# Changing a minibinder against a bacterial DUF3703 domain-containing protein

Target, a DUF3703 domain-containing protein: MGRPTPELRDLLRSHLVKARSAERAGDHAQTWVLLEDAHVLSQPWAVWHIRVHAAMLRVGLRRCDRREVVGQVVRLLVAGPGSLTGWYPVGNTGRASVSATLPMPVRADLADVLRRSGH

Starting binder: MEEVIELAAKILREGFAKFSEEKKEEAEELIESIKTDDDFEVFFEFLRENGKGNKLAAGAAVLGEMYSDFEELSNVLLEVLRQ

Predicted complex (target, then binder):
């Protein structure tokens, strides 16, 4: 399993930083847009996939969202195998409210980034 | 919040306890070198490769989210390793 390109790593880091800033500003909609996009981008790489779920867990804890917290704990434990095998559901947002196995449409800008990284 | 940190620390401590002395020395060196996110990513890969399953990497990811200062994160990880 390869590593993400430097471009994708920087983009993933940027998404996590911006999501934390949006959270601190109380912009919950933007927080989740950023984390969901990061999840779509991270799925091919086990380390980044796990890190995005940890960020989602932190936001769920801060918002006292029991459903999200429970769902993210489960996802933290299973994220690596999906990434390592390549059988992750492409386009999945990673939210607890979404089936963990559901493929979803990938927005064109995200698809372009993934394609440039070899996916 | 504190309960999740304690659980992550417990998972890591139990995993570290199963490491050979050579792996514990390698872990300590990696943790002491954490200055940037790139350094933390190296430690992540070490945990994923040397821990069975995702549990150690997941524990480290949780602590990394809770301690955004790398010096503080490194200190917490060292405390866990040395117990």
């Amino acid at each position: 399993m390869g590593r993400p390109t430097p471009e994708l790593r920087d983009l993933l880091r940027s998404h996590l930083v911006k999501a934390r800033s949006a959270e601190r500003a109380g912009d919950h909609a933007q927080t989740w847009v950023l984390l969901e996009d990061a999840h779509v981008l991270s799925q091919p790489w086990a380390v980044w996939h796990i890190r995005v779920h940890a960020a989602m867990l932190r936001v769920g804890l801060r918002r006292c969202d029991r459903r999200e917290v429970v769902g993210q704990v489960v996802r933290l434990l299973v994220a690596g195998p999906g990434s390592l095998t390549g059988w992750y559901p492409v386009g999945n947002t990673g939210r607890a409210s979404v089936s963990a196995t559901l493929p979803m449409p990938v927005r064109a800008d995200l698809a372009d980034v993934l394609r440039r990284s070899g996916h | 919040m504190e309960e999740v940190i304690e659980l992550a620390a417990k998972i890591l401590r139990e995993g570290f306890a199963k490491f050979s002395e050579e792996k514990k020395e390698e872990a300590e060196e990696l943790i002491e070198s954490i200055k940037t996110d790139d350094d933390f990513e190296v430690f992540f890969e070490f945990l994923r490769e040397n821990g069975k399953g995702n549990k150690l990497a997941a524990g480290a990811a949780v602590l990394g989210e809770m301690y955004s200062d790398f010096e503080e994160l490194s200190n917490v990880l060292l405390e866990v390793l040395r117990q």

All structures here, and all verdicts on whether a change helps, harms or spares binding, are computed rather than measured.

## Variant 1: Gly54 and Leu62

Glycine in place of the binder's Asn54, with leucine in place of Val62, is predicted to strengthen binding. On helix 4, the longer leucine rests against target Ala54, Leu57 and Leu76, which valine only grazes. The loop glycine gives up asparagine's packing against target Ile50 and Leu77 and its hydrogen bond to the Leu77 backbone. This variant becomes the parent, the design that receives further changes.

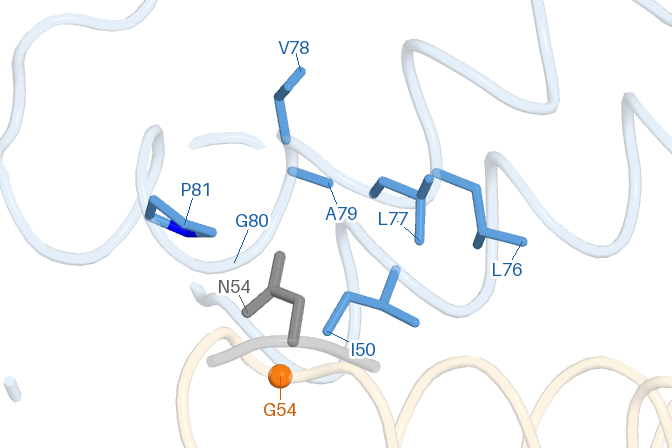
Glycine replaces Asn54 near target Ile50 and Leu77, with the old side chain gray, the new residue orange and the target blue. Only one of the repeated predictions is pictured each time, with dashes for its possible hydrogen bonds; the text follows the consensus of the predictions, so the two can differ.

## Variant 2: Met44, Lys54 and Arg65

Predicted binding falls sharply with methionine in place of Phe44, lysine in place of Gly54 and arginine in place of Glu65. No reliable bound structure emerges. The parent's Glu65 forms salt bridges with target Arg20 and Arg58, so an arginine there may be repelled, although the other changes could also contribute.

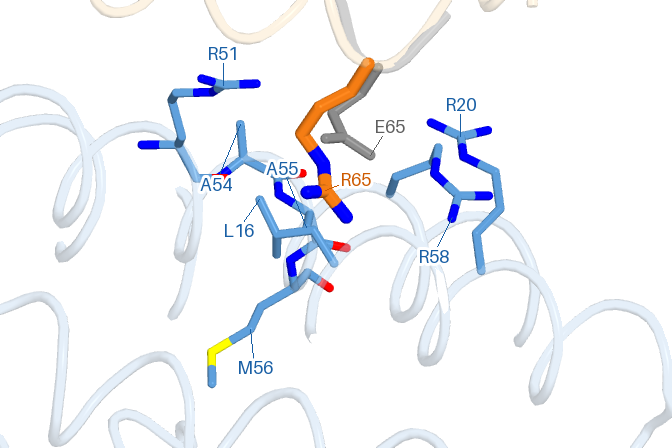
Arginine replaces Glu65 near target Arg20 and Arg58, with the variant overlaid on the parent's pose.

## Variant 3: Glu10, Leu44 and Met61

Glutamate in place of Lys10, leucine in place of Phe44 and methionine in place of Ala61 are predicted to weaken binding greatly. The binder can no longer be placed with confidence. In the parent, Lys10 has no lasting target contact, while Phe44 and Ala61 both lie against target Arg51. A long methionine might overcrowd that spot.

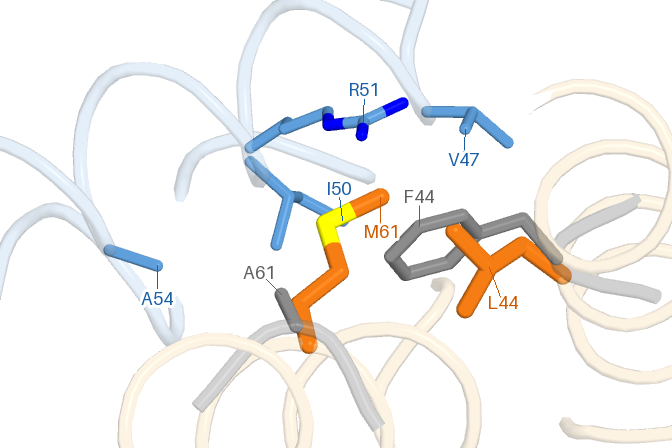
Methionine replaces Ala61 and leucine replaces Phe44 beside target Val47, Ile50, Arg51 and Ala54.

## Variant 4: Ile45, Phe48 and Leu65

With isoleucine in place of Glu45, phenylalanine in place of Arg48 and leucine in place of Glu65, binding is expected to be much weaker. The bound arrangement is uncertain, so only the parent offers clues. Three charged residues turn hydrophobic, and leucine cannot reproduce Glu65's salt bridges to target Arg20 and Arg58.

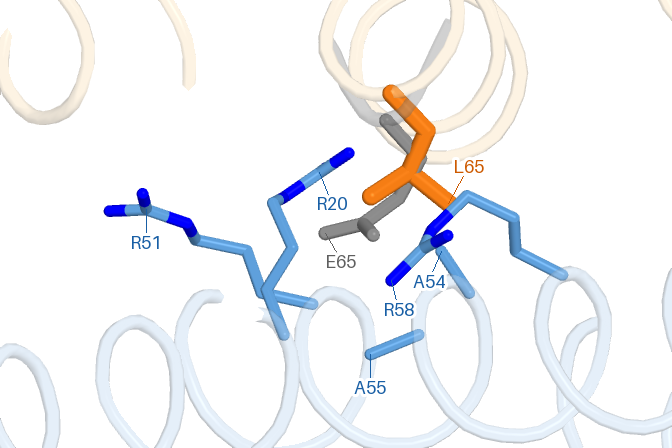
Leucine replaces Glu65 near target Arg20 and Arg58, shown on the parent's pose.

## Variant 5: Asn54

Restoring asparagine in place of Gly54 is predicted to weaken binding. The loop regains its packing against target Ile50 and Leu77 and its hydrogen bond to the Leu77 backbone, so the contacts do not explain the loss. Glycine can adopt backbone angles that are costly for other residues, which may suit this loop.

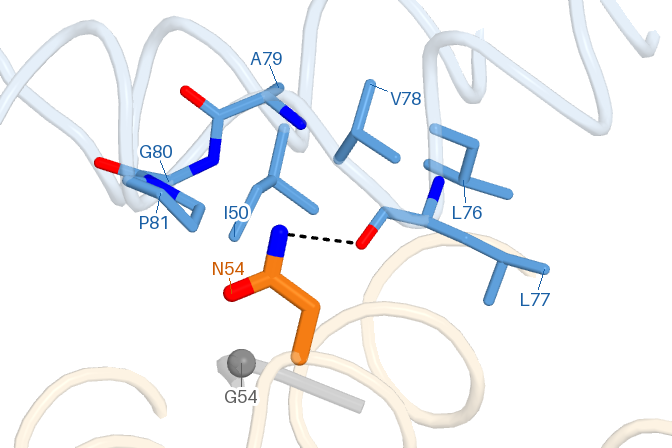
Asparagine replaces Gly54 beside target Ile50 and Leu77.

## Variant 6: Val62

Valine in place of Leu62 leaves predicted binding about the same. It only brushes target Ala54, Leu57 and Leu76, and binder Ala58 loses its packing against that Leu76. These contacts appear dispensable here, which points to glycine as the useful change in the first variant. The parent keeps Leu62.

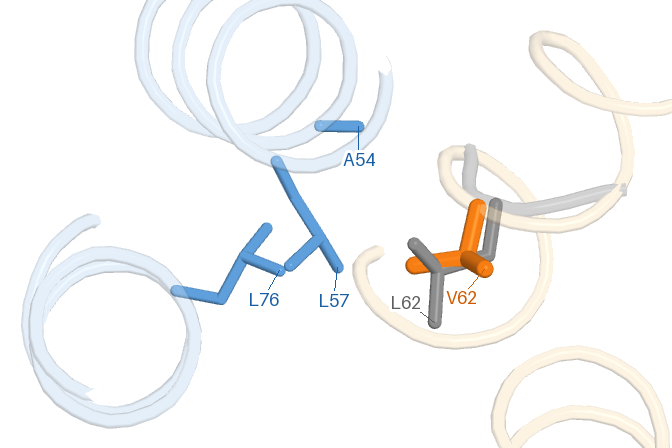
Valine replaces Leu62 opposite target Ala54, Leu57 and Leu76.

## Variant 7: Ser57 and Asp64

On helix 4, serine in place of Ala57 and aspartate in place of Gly64 are predicted to weaken binding. Serine, like alanine, hardly reaches target Ile50. Asp64 gains a salt bridge to target Arg51, but binder Glu65 loses its bridge to target Arg58, and packing shifts along helix 3. The new ion pair may cost more than it adds.

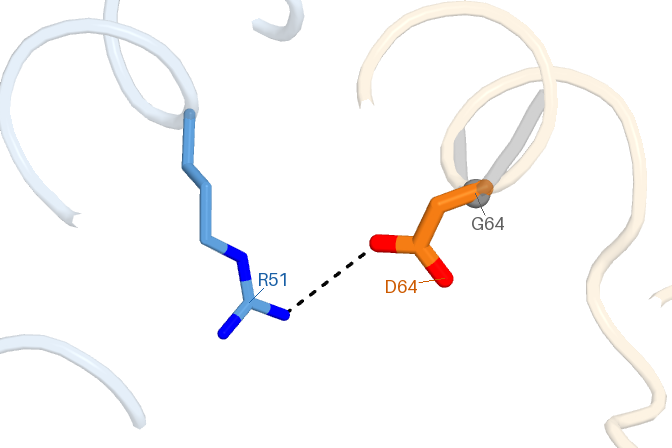
Aspartate replaces Gly64 next to target Arg51.

## Variant 8: Leu1, Glu38 and Ala45

A large drop in predicted binding follows from leucine in place of Met1, glutamate in place of Asp38 and alanine in place of Glu45. Leucine retains contact with target Leu61 but not Arg62, and alanine lets go of target Val47. Glu38 loses aspartate's salt bridges to target Arg9 and Arg13, while binder Glu41 also parts from Arg9. Keeping a charge does not guarantee keeping its partners.

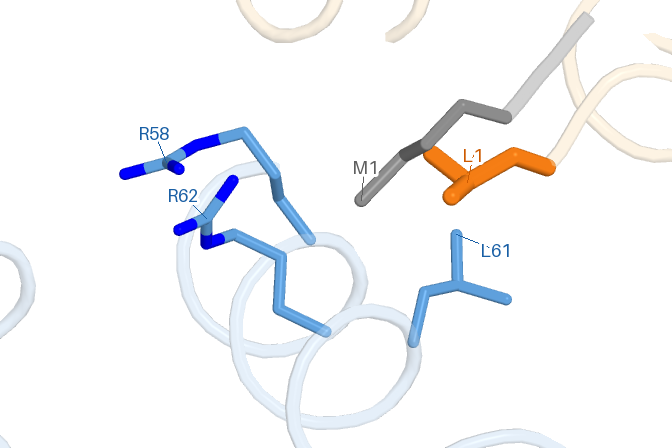
Leucine replaces binder Met1 near target Leu61 and Arg62.

## Variant 9: His44

Histidine in place of Phe44 is predicted to weaken binding severely, and no dependable complex results. In the parent, this helix 3 phenylalanine lies against target Val47 and Arg51. Histidine is also a ring but is far more polar, suggesting that the site needs a hydrophobic side chain.

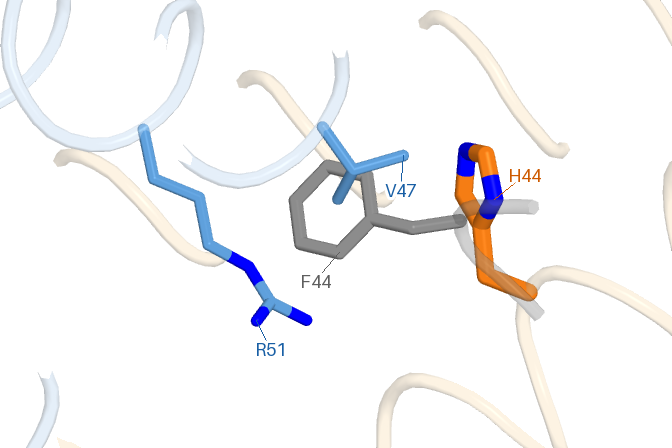
Histidine replaces Phe44 beside target Val47 and Arg51.

## Variant 10: Leu44, Tyr48 and Val62

Leucine in place of Phe44, tyrosine in place of Arg48 and valine in place of Leu62 are predicted to strengthen binding. Where arginine merely skims the surface, Tyr48 on helix 3 settles against target Met1, Ala46, Val47 and Gly80 and hydrogen-bonds to the Gly80 backbone. Leu44 preserves the contacts with target Val47 and Arg51, and Val62 leans on target Leu57. Binder Glu45 trades target Val47 for a salt bridge with Arg3.

Tyrosine is a plausible source of the gain, though it is not tested alone. Leu44 is evidently tolerable in this setting, which casts more suspicion on Met61 in variant 3. All three changes enter the new parent.

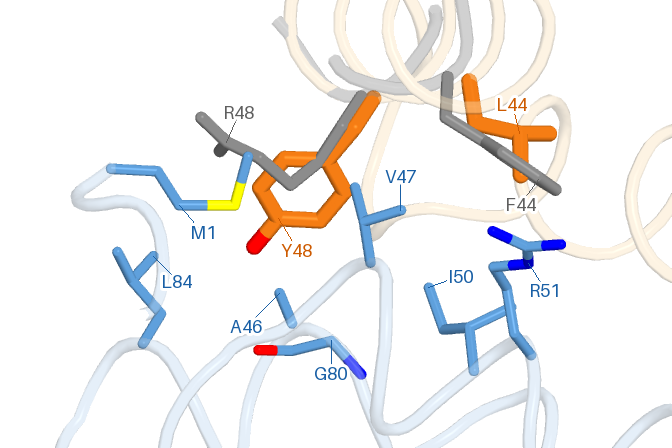
Tyrosine replaces Arg48 and leucine replaces Phe44 near target Met1, Val47, Arg51 and Gly80.

## Variant 11: Gly37

Modelled binding weakens with glycine in place of Asp37. This helix 3 aspartate forms salt bridges with target Arg13 and Arg51, whereas glycine makes no lasting contact. Losing a negative charge shared by two arginines is the likely cost, and glycine may also loosen the helix.

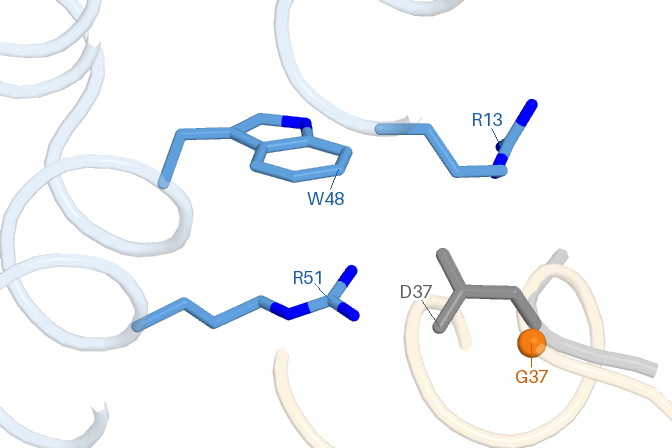
Glycine replaces Asp37 near target Arg13 and Arg51.

## Variant 12: Asp52 and Ile54

In the loop, aspartate in place of Lys52 and isoleucine in place of Gly54 are predicted to weaken binding. Neither residue at position 52 engages the target, while isoleucine adds packing against target Leu77 and Pro81. As with asparagine, extra contact brings no net benefit, consistent with a loop that prefers glycine.

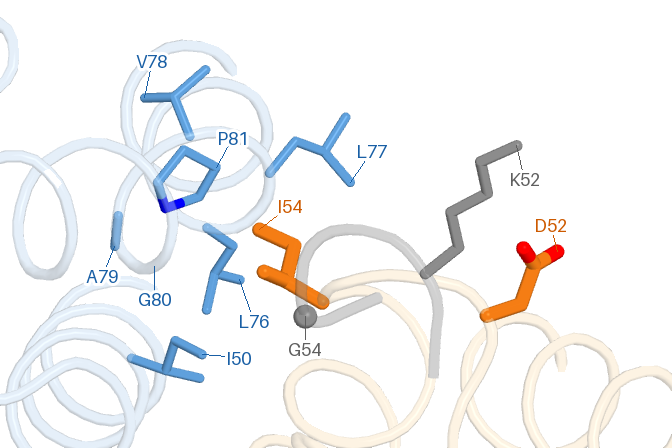
Isoleucine replaces Gly54 and aspartate replaces Lys52, shown with target Leu77 and Pro81.

## Variant 13: Gln1 and Gln37

Glutamine in place of both Met1 and Asp37 is expected to weaken binding. Gln1 scarcely reaches target Leu61, and Gln37 offers a hydrogen bond to target Arg51 instead of aspartate's salt bridges. Nearby binder acids rearrange too: Asp38 loses target Arg9, and Glu41 exchanges target Arg3 and Arg9 for Arg51. Either patch could account for the decline.

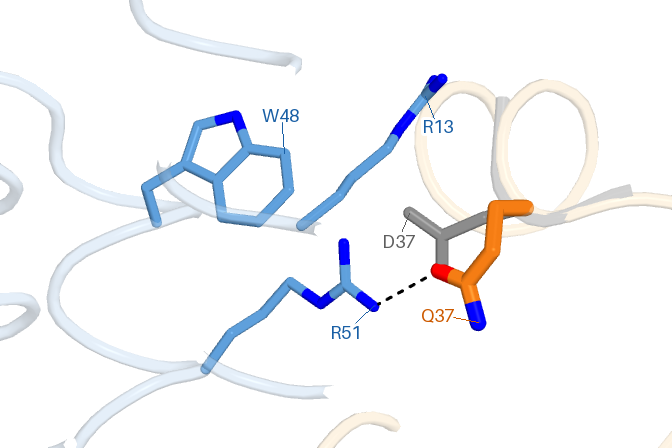
Glutamine replaces Asp37 beside target Arg13 and Arg51.

## Variant 14: Tyr4

Tyrosine in place of Val4 is predicted to strengthen binding. From helix 1, valine meets only target Leu61, while the larger ring keeps that contact and extends to target Val69. Fuller coverage of this hydrophobic patch probably explains the gain. Tyr4 is carried forward into the parent.

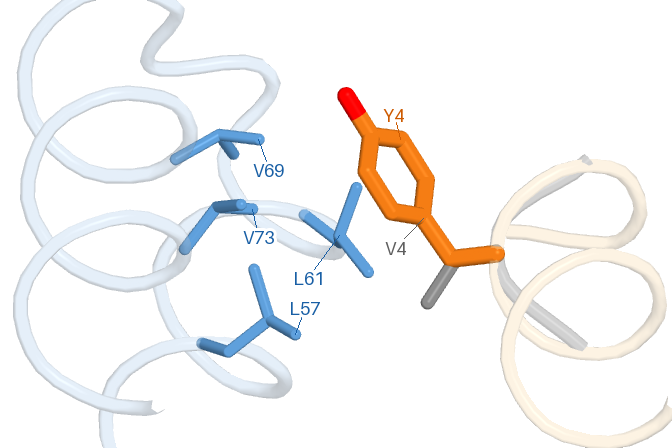
Tyrosine replaces Val4 near target Leu61 and Val69.

## Variant 15: His37

With histidine in place of Asp37, predicted binding declines. The ring lies against target Arg13 and Val17 and hydrogen-bonds to target Arg51. However, aspartate's salt bridges disappear, as do those from binder Glu41 to target Arg3 and Arg13. A mostly neutral side chain seems a poor substitute amid so much positive charge.

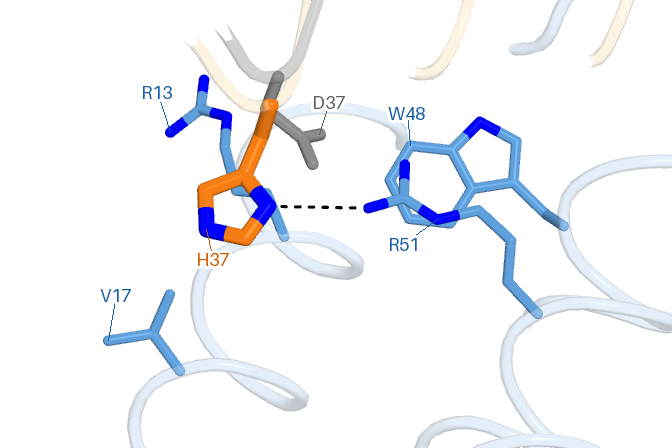
Histidine replaces Asp37 among target Arg13, Val17 and Arg51.

## Variant 16: Asn45, Trp48 and Phe58

Asparagine in place of Glu45, tryptophan in place of Tyr48 and phenylalanine in place of Ala58 together weaken computed binding. Tryptophan adds contact with target Leu84, and phenylalanine with target Leu77. Lost are the salt bridge to target Arg3, the hydrogen bond to target Gly80 and binder Val62's packing against target Leu57. The added bulk apparently fails to compensate.

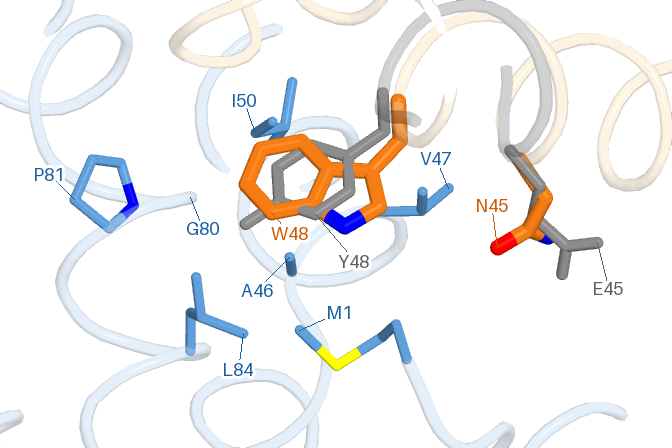
Tryptophan replaces Tyr48 and asparagine replaces Glu45 near target Met1, Val47, Gly80 and Leu84.

## Variant 17: Glu1, Glu38 and Leu40

Glutamate in place of Met1, glutamate in place of Asp38 and leucine in place of Phe40 are predicted to weaken binding. Glu1 swaps methionine's packing against target Leu61 and Arg62 for a salt bridge to that arginine. Position 38 still pairs with target Arg9, and position 40 still grazes target Arg51. The lost packing is a possible cause, but the changes are not separated.

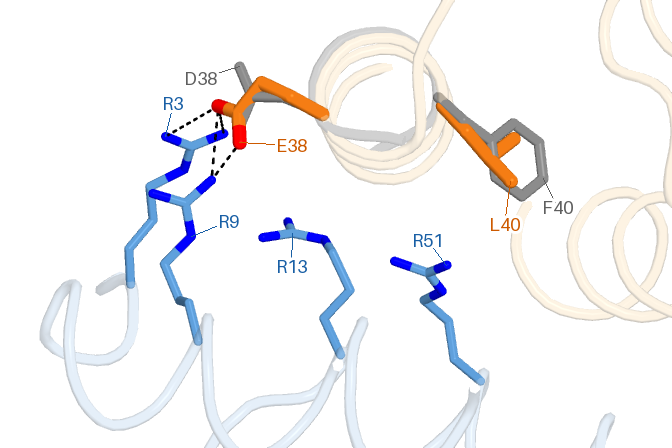
Glutamate replaces Asp38 and leucine replaces Phe40 near target Arg9, Arg13 and Arg51.

## Variant 18: Met37 and Gln49

Weaker binding is predicted for methionine in place of Asp37 with glutamine in place of Glu49. Methionine contacts target Arg13 and Leu16 and makes a backbone hydrogen bond to target Arg51, but cannot form salt bridges. Binder Glu41 also loses its bridge to Arg13. Position 49 has little contact to lose, so the missing charge at 37 is again the likelier cause.

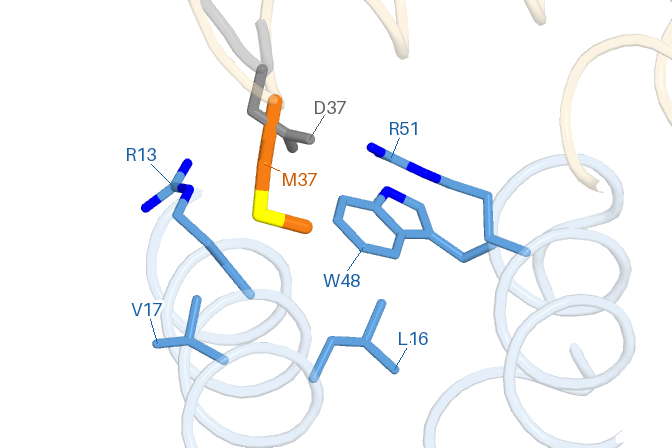
Methionine replaces Asp37 beside target Arg13, Leu16 and Arg51.

## Variant 19: Val61

Valine in place of Ala61 is predicted to weaken binding. It touches target Ile50 and Ala54 as well as Arg51, yet binder Met1 loses target Arg62 and binder Glu45 loses target Arg3. A larger side chain on this part of helix 4 may nudge the whole binder out of position.

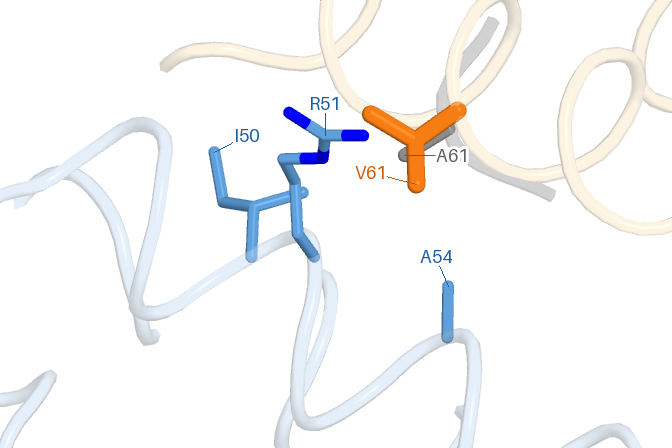
Valine replaces Ala61 against target Ile50, Arg51 and Ala54.

## The resulting design and what the target wants

The best design is variant 14, which is predicted to bind far more strongly than the start. It carries tyrosine in place of Val4, leucine in place of Phe44, tyrosine in place of Arg48 and glycine in place of Asn54.

Final binder: MEEYIELAAKILREGFAKFSEEKKEEAEELIESIKTDDDFEVFLEFLYENGKGGKLAAGAAVLGEMYSDFEELSNVLLEVLRQ

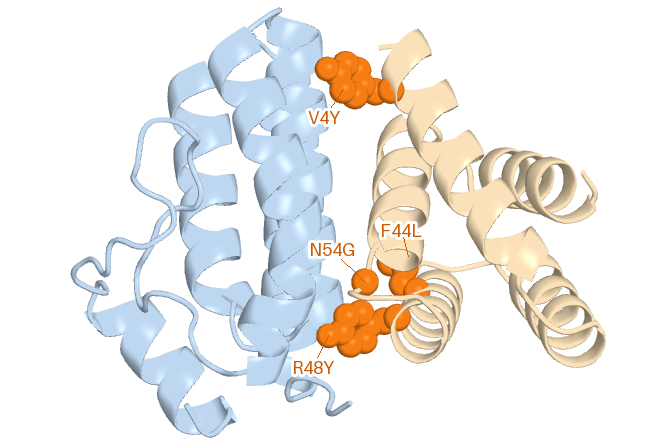
The final complex shows the target in pale blue and the binder in pale orange, with side chains that differ from the start as orange spheres.

The predictions favor acidic binder residues facing the target's arginines. On helix 3, Asp37, Asp38, Glu41 and Glu45 form a network with target Arg3, Arg9, Arg13 and Arg51. The case is clearest for Asp37, since every variant that replaces it fares worse. On helix 4, Glu65 pairs with target Arg20 and Arg58, although it is only ever changed alongside other residues.

Around those charges, the predictions favor well-fitted packing. Binder position 44 suits a hydrophobic leucine or phenylalanine against target Val47 and Arg51. Tyr48 supplies both a ring and a hydrogen bond at target Gly80, while binder Met1 and Tyr4 together cover target Leu61, Arg62 and Val69. Binder position 62 accepts valine or leucine, but Gly54 and Ala61 do best left small.

The changes to avoid, by these predictions, are removing the interface acids, putting a polar ring at position 44 and enlarging positions 54 or 61 simply to gain contact.